User: What chemical problem does this site, on a Mycobacterium SDR family NAD(P)-dependent oxidoreductase, pose for a 72-residue minibinder?

Target: MKGVCVITGGVGGMGFATASIVGREQFVVVSDISEQRLASGVAELRRQGIDCEGVVCDITDSDSASRLIGESNQHGTVTSVVHTAGVSPSMGDAERASCA

Starting binder: MIVLRSSRNGVGRFVDLDTGRRWTVRARNVSGNIVAVRLSDTLTVIWRSRRTGEIRSRTVDADDPTVIEIDD

Modelled complex:
Amino acid sequence: MKGVCVITGGVGGMGFATASIVGREQFVVVSDISEQRLASGVAELRRQGIDCEGVVCDITDSDSASRLIGESNQHGTVTSVVHTAGVSPSMGDAERASCA
Amino acid sequence: MIVLRSSRNGVGRFVDLDTGRRWTVRARNVSGNIVAVRLSDTLTVIWRSRRTGEIRSRTVDADDPTVIEIDD
Repeated sequence: MKGVCVITGGVGGMGFATASIVGREQFVVVSDISEQRLASGVAELRRQGIDCEGVVCDITDSDSASRLIGESNQHGTVTSVVHTAGVSPSMGDAERASCA
Repeated sequence: MIVLRSSRNGVGRFVDLDTGRRWTVRARNVSGNIVAVRLSDTLTVIWRSRRTGEIRSRTVDADDPTVIEIDD
């Protein structure tokens, strides 16, 4: 089963680069608080041939982070979560829950 | 699933929640946070060079040493 990589911090420099690398092998879900930035980044990732989806998420809100993980699981098993926006306790809890 | 436990002063500490295995990435001349991703049996570390602004990566066997040194 193909794994899913969730990348927080959106499609800024590190997030975009991470998605480009991981997307060669996995489905990628990128998250950002800005819908506009997500739309642009997702379009560019797809132009590069990467199978991905964008999910608007405020990583400082644990309900939002939980929804992000739930949405990501619809594409496969979430095997990794990458934090490019900084360290967040809320996102850490969501990672632990998705790990079973 | 690998979780970043801390990222301060160029040191990132990561834990694989499934196995309890830990990695420490020591990095010099990098900008921002260090990213680690587990892909199958490998661990890929991704960083941004402070000198060039370029994003670089290095892949290691996930069963290999628990300390990874980066000096960019």

Expert: It mixes nonpolar helix and strand surfaces with charged side chains, so a binder must cover greasy patches without burying polar groups unpaired. Initially, binder V35 rests against target M14 and V82, V37 against V22, L39 against V22 and E25, I46 against M14, T18 and I21, and I55 against G13 and M14. Every structure and outcome here is computed, and none is measured.

User: The opening step is M1K with L4Q. Binder M1 grazes target T79, and L4 has no regular partner. What happens?

Expert: Predicted affinity is about the same, so the starting design remains the current lead. K1 meets target T79 and C99 and hydrogen-bonds to the E95 backbone, while Q4 brushes H83 and V87. The cost of taking these polar groups out of water may offset the gains.

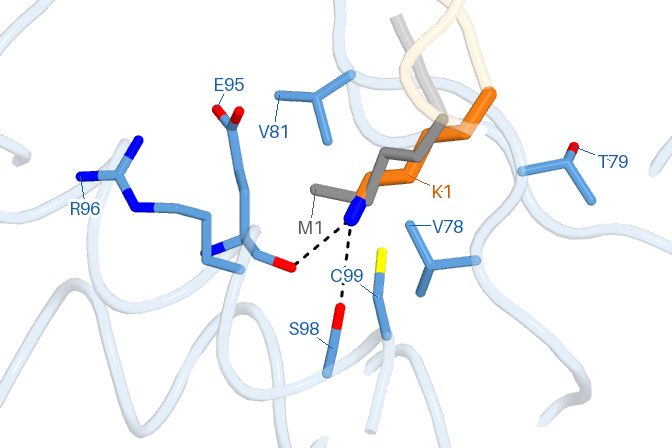
M1K near target T79, E95 and C99, with the old side chain gray, the new one orange and target residues blue. Here and below, any dashes link polar atoms that lie close in one sampled model; the text follows the consensus of the predictions, so the two can differ.

User: What about V3D and L17M, where neither original residue holds a contact?

Expert: Predicted affinity hardly moves, and neither is kept. D3 skims target E95 and R96, and M17 lies against R96. Aspartate faces both charges there, which may cancel.

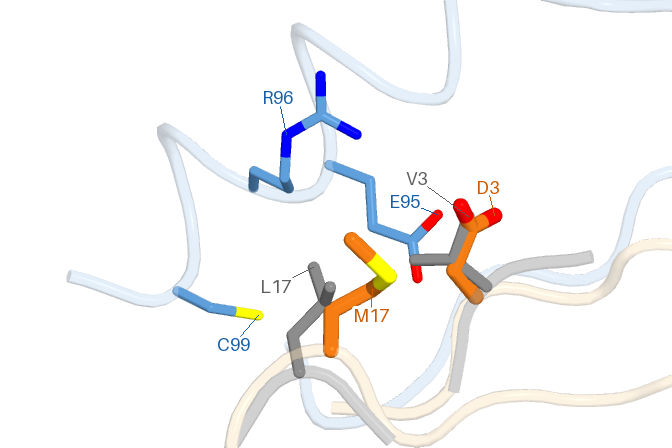
V3D and L17M beside target E95, R96 and C99.

User: R48F comes with I55L. R48 lightly touches target G13 and M14, and I55 sits against both.

Expert: Predicted affinity falls, and the pair is dropped. No reliable binding arrangement emerges, so new contacts are unknown. Losing arginine's charge or changing isoleucine's branching could be responsible.

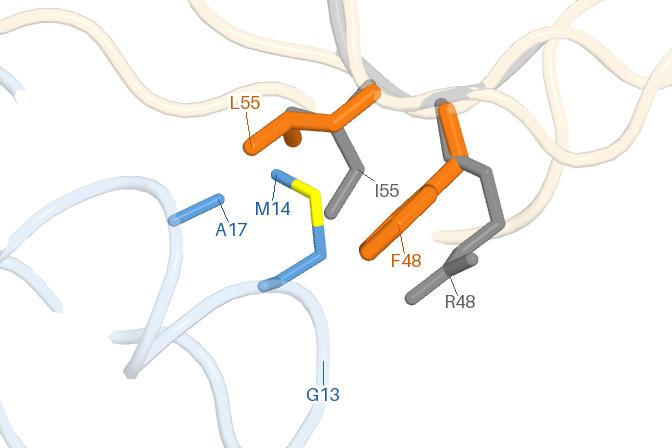
R48F and I55L, laid onto the earlier pose, near target G13, M14 and A17.

User: And L17E with A36S, both at positions lacking a stable partner?

Expert: Predicted affinity is essentially unchanged, so the current lead stands. The binder shifts, bringing its L4 against target A97. E17 finds no partner and S36 only grazes C99, so the polar groups apparently add little.

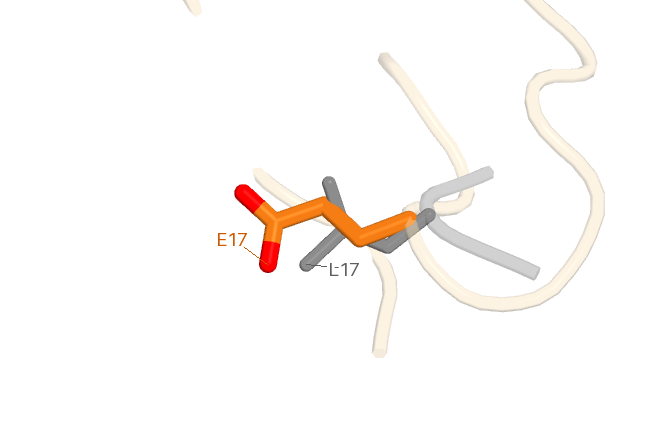
L17E, with the old binder laid onto the new pose and no target residue close enough to draw.

User: L17N accompanies I46K. L17 is unengaged, while I46 covers target M14, T18 and I21.

Expert: This is computed to be unfavorable and is discarded. The binder has no dependable placement. A charge against that largely nonpolar helix face is the likelier cause, though neither substitution is isolated.

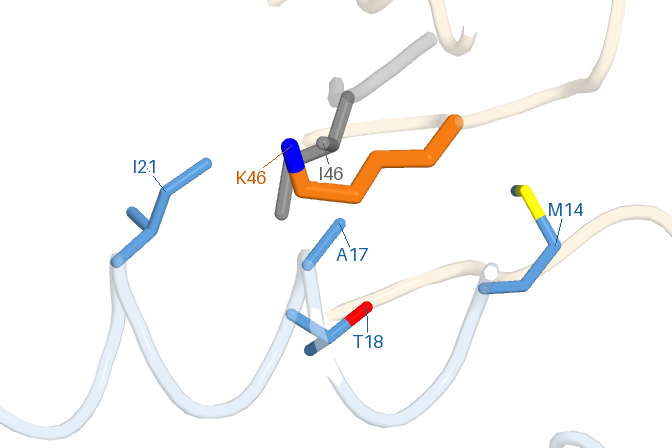
I46K beside target M14, A17, T18 and I21.

User: R38 has no lasting contact. What does reversing its charge with R38E do?

Expert: Predicted affinity stays level, and arginine remains. E38 just reaches target Q26 and S80, suggesting that charge here matters little.

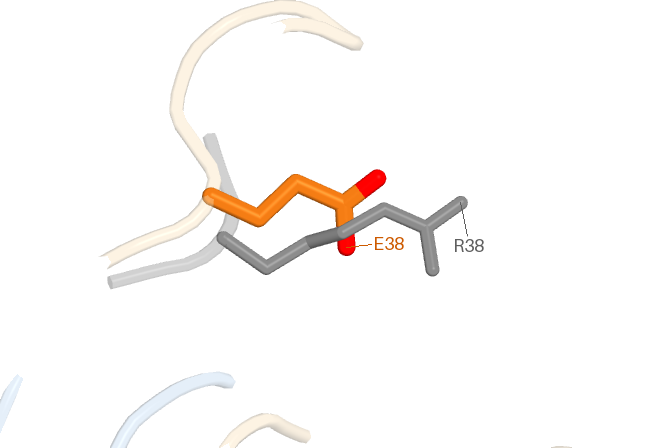
R38E, with no target residue close enough to draw.

User: How about I46Y, on the target's M14, T18 and I21 patch, with R48L, which grazes G13 and M14?

Expert: Predicted affinity is lower, so both are set aside. The complex is too uncertain to assign contacts. Tyrosine may be too bulky for the patch, or losing R48 may matter.

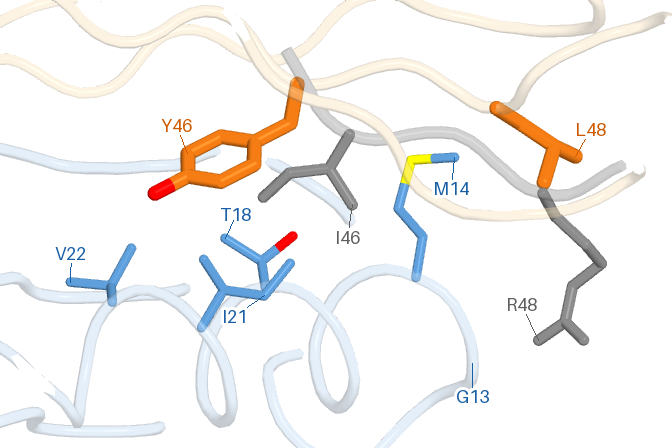
I46Y and R48L near target G13, M14, T18 and I21.

User: Next are M1L and W47Y. M1 brushes target T79, and W47 brushes M14.

Expert: There is no clear change in predicted affinity, and neither carries forward. L1 nestles against target S80, V81 and S98, while Y47 still skims M14. The binder's terminus seems to accommodate different side chains.

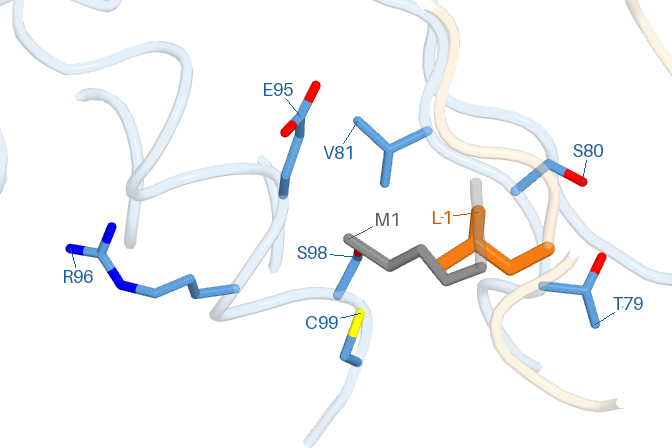
M1L near target S80, V81 and S98.

User: What if M1L, again replacing that light T79 contact, comes with L39M, which rests on target V22 and E25?

Expert: Predicted affinity holds steady, as does the current lead. L1 meets target S80 and V81, and M39 keeps leucine's partners, as might be expected for a similarly sized nonpolar side chain.

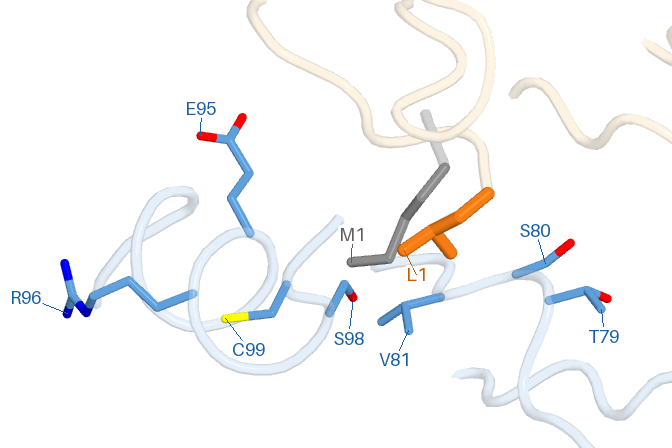
M1L beside target T79, S80 and V81.

User: S7R is paired with R38K. Neither old residue has a consistent contact.

Expert: Predicted affinity rises sharply, making this the current lead. R7 grazes target A85, and K38's backbone hydrogen-bonds to Q26 and S80. Binder M1 gains V78 and V81, and I2 forms a backbone hydrogen bond with V81. Better strand pairing may explain the gain, but neither substitution can be credited alone.

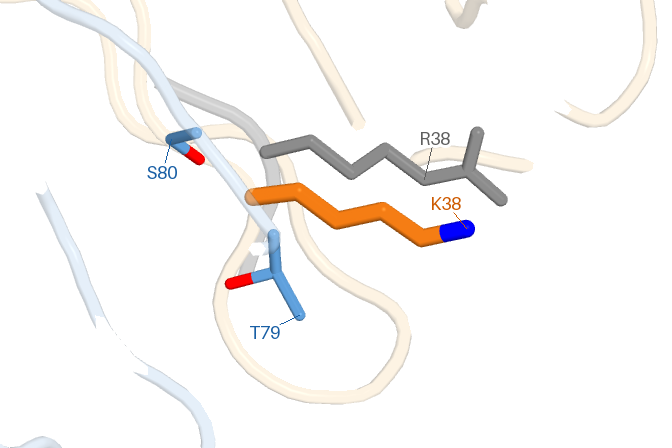
R38K near target T79 and S80.

User: Then come R48Q and I55S. R48 skims target G13 and M14, and I55 now lies against M14 and A17.

Expert: Predicted affinity decreases steeply, and both are rejected. No trustworthy pose is found. Serine would leave the nonpolar patch poorly covered, although R48 is also replaced in every variant that changes I55.

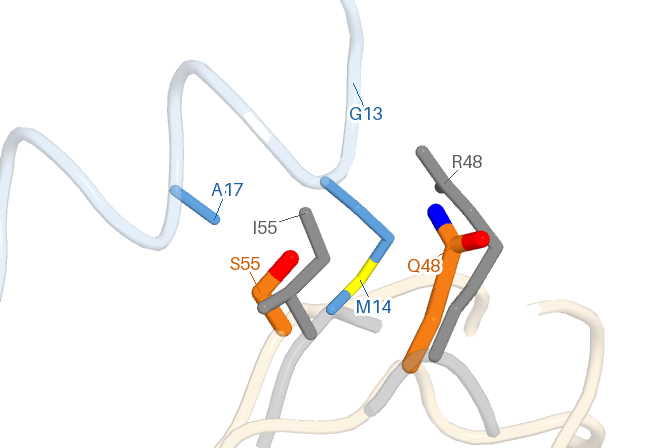
R48Q and I55S near target G13, M14 and A17.

User: What of V35A with L39F? V35 contacts target M14, V82 and T84, and L39 contacts V22 and Q26.

Expert: Predicted affinity falls, so the current lead stays. A35 only brushes its neighbors, while F39 spans target V22, E25 and Q26. Despite gains near the binder's N-terminus, the V3 contact with V81 and hydrogen bonds from N33 and K38 are lost. Alanine is probably too small, though phenylalanine may also disturb the fit.

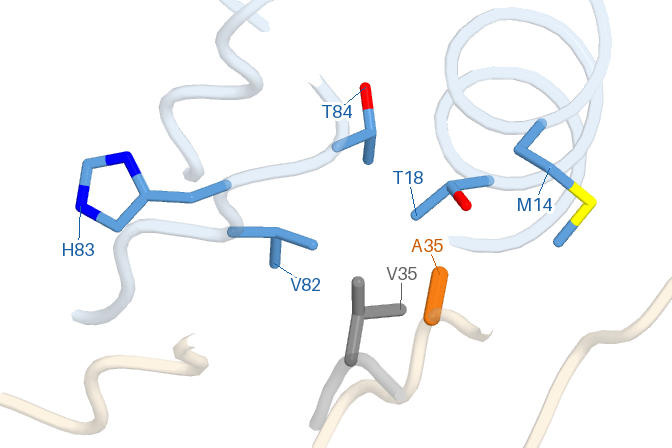
V35A beside target M14, V82 and T84.

User: Consider I2L and S57T. I2's backbone pairs with target T79 and V81, and S57 grazes I21.

Expert: Predicted affinity increases, and this becomes the current lead. L2 keeps the pairing and adds contact with target S80, binder L4 gains H83, and T57 still grazes I21. Snugger packing along the strand plausibly outweighs losing the V35–M14 contact and the N33–A85 and K38–Q26 hydrogen bonds. Either substitution could contribute.

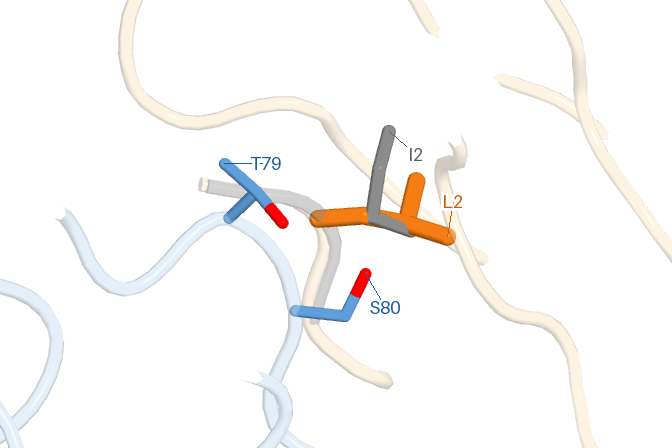
I2L beside target T79 and S80.

User: And V35T with K38R? V35 sits against target V82 and T84, and K38's backbone bonds to S80.

Expert: Predicted affinity is much lower, and neither is retained. T35 makes only glancing contacts, and R38 has none that last. Binder L39 gains target I21, V22 and E25, but V3 loses V81 and E95, and L4 loses H83. A hydroxyl may suit this nonpolar spot poorly, though undoing R38K could matter too.

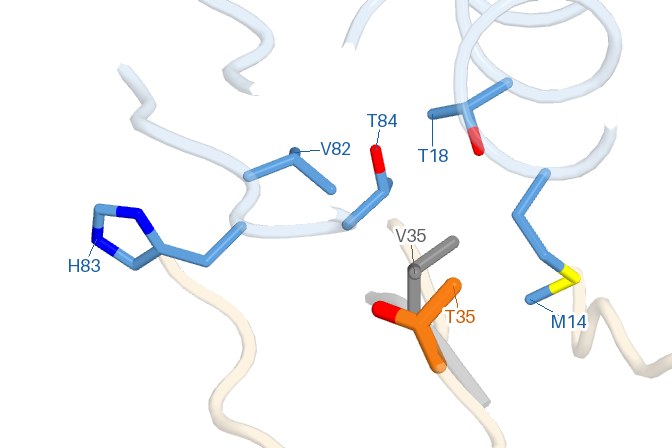
V35T near target M14, T18, V82 and T84.

User: P65D changes a loop residue with no regular target contact. What is the result?

Expert: It is computed to be strongly unfavorable, so proline stays. D65 is also unengaged. Binder L39 gains target V22, while R7 loses a hydrogen bond to the A85 backbone. Direct contacts don't explain the drop, but proline may help shape the binder.

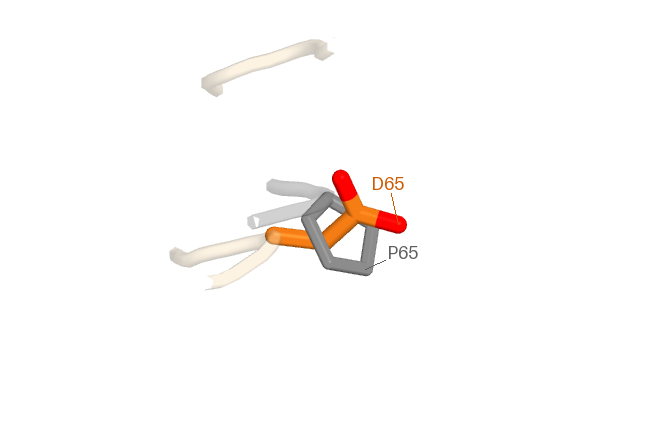
P65D, with no target residue close enough to draw.

User: N9D comes with L39K. N9 has no partner, and L39 leans on target Q26.

Expert: Predicted affinity falls a long way, and the pair is dropped. K39 forms a salt bridge with target E25, and D9 stays unengaged. Binder V35 and I55 gain M14, but M1 loses E95, and L2 loses S80 and its backbone bond to T79. The salt bridge apparently cannot compensate for looser strand pairing, whichever substitution causes it.

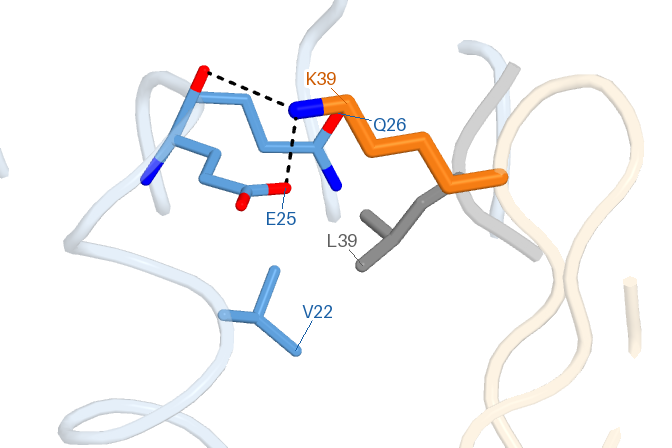
L39K near target V22, E25 and Q26.

User: What does G12A do, at a strand position with no steady partner?

Expert: Predicted affinity is higher, so it joins the current lead. A12 also lacks target contacts, leaving the gain unexplained at the interface. Alanine may stabilize the strand by restricting backbone motion.

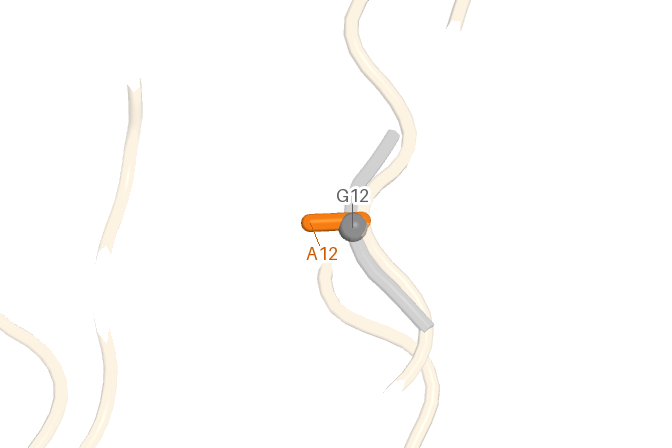
G12A, with no target residue close enough to draw.

User: Which design comes out best overall?

Expert: The one carrying I2L, S7R, G12A, R38K and S57T. Its predicted affinity is far higher than at the start, and its interface is modelled with confidence.

Final binder: MLVLRSRRNGVARFVDLDTGRRWTVRARNVSGNIVAVKLSDTLTVIWRSRRTGEIRTRTVDADDPTVIEIDD

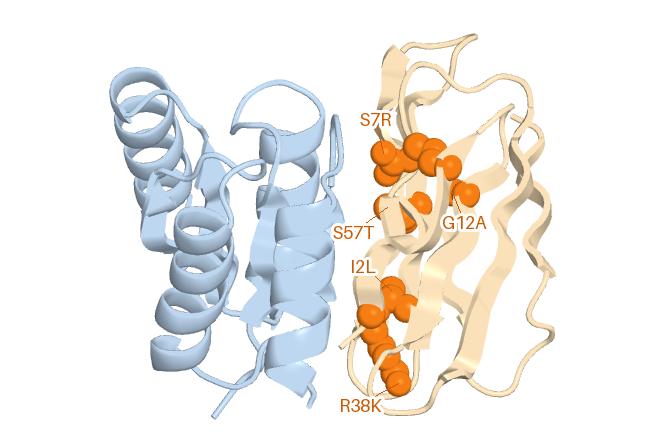
The final complex, with the target pale blue, the binder pale orange and side chains that differ from the start as orange spheres.

User: So what does this target want from a binder?

Expert: The predictions favor a strand running along target T79 to H83, with binder L2 pairing through its backbone and nonpolar M1, V3 and L4 alongside. Hydrogen bonds extend this, from R7 to the target's H83 and A85 backbones, N33 to the T84 backbone, and K38's backbone to S80.

They also favor medium-sized aliphatic side chains: binder V35 against target V82 and T84, V37 against V22, L39 against Q26, I46 against M14, T18 and I21, and I55 against A17. Positions 1 and 17 appear tolerant, and alanine is preferred to glycine at 12.

The predictions discourage replacing P65 with aspartate or trading strand pairing for a salt bridge. With less certainty, because those substitutions come in pairs, they argue against replacing R48 or putting polar, charged, much smaller or aromatic residues at the aliphatic positions.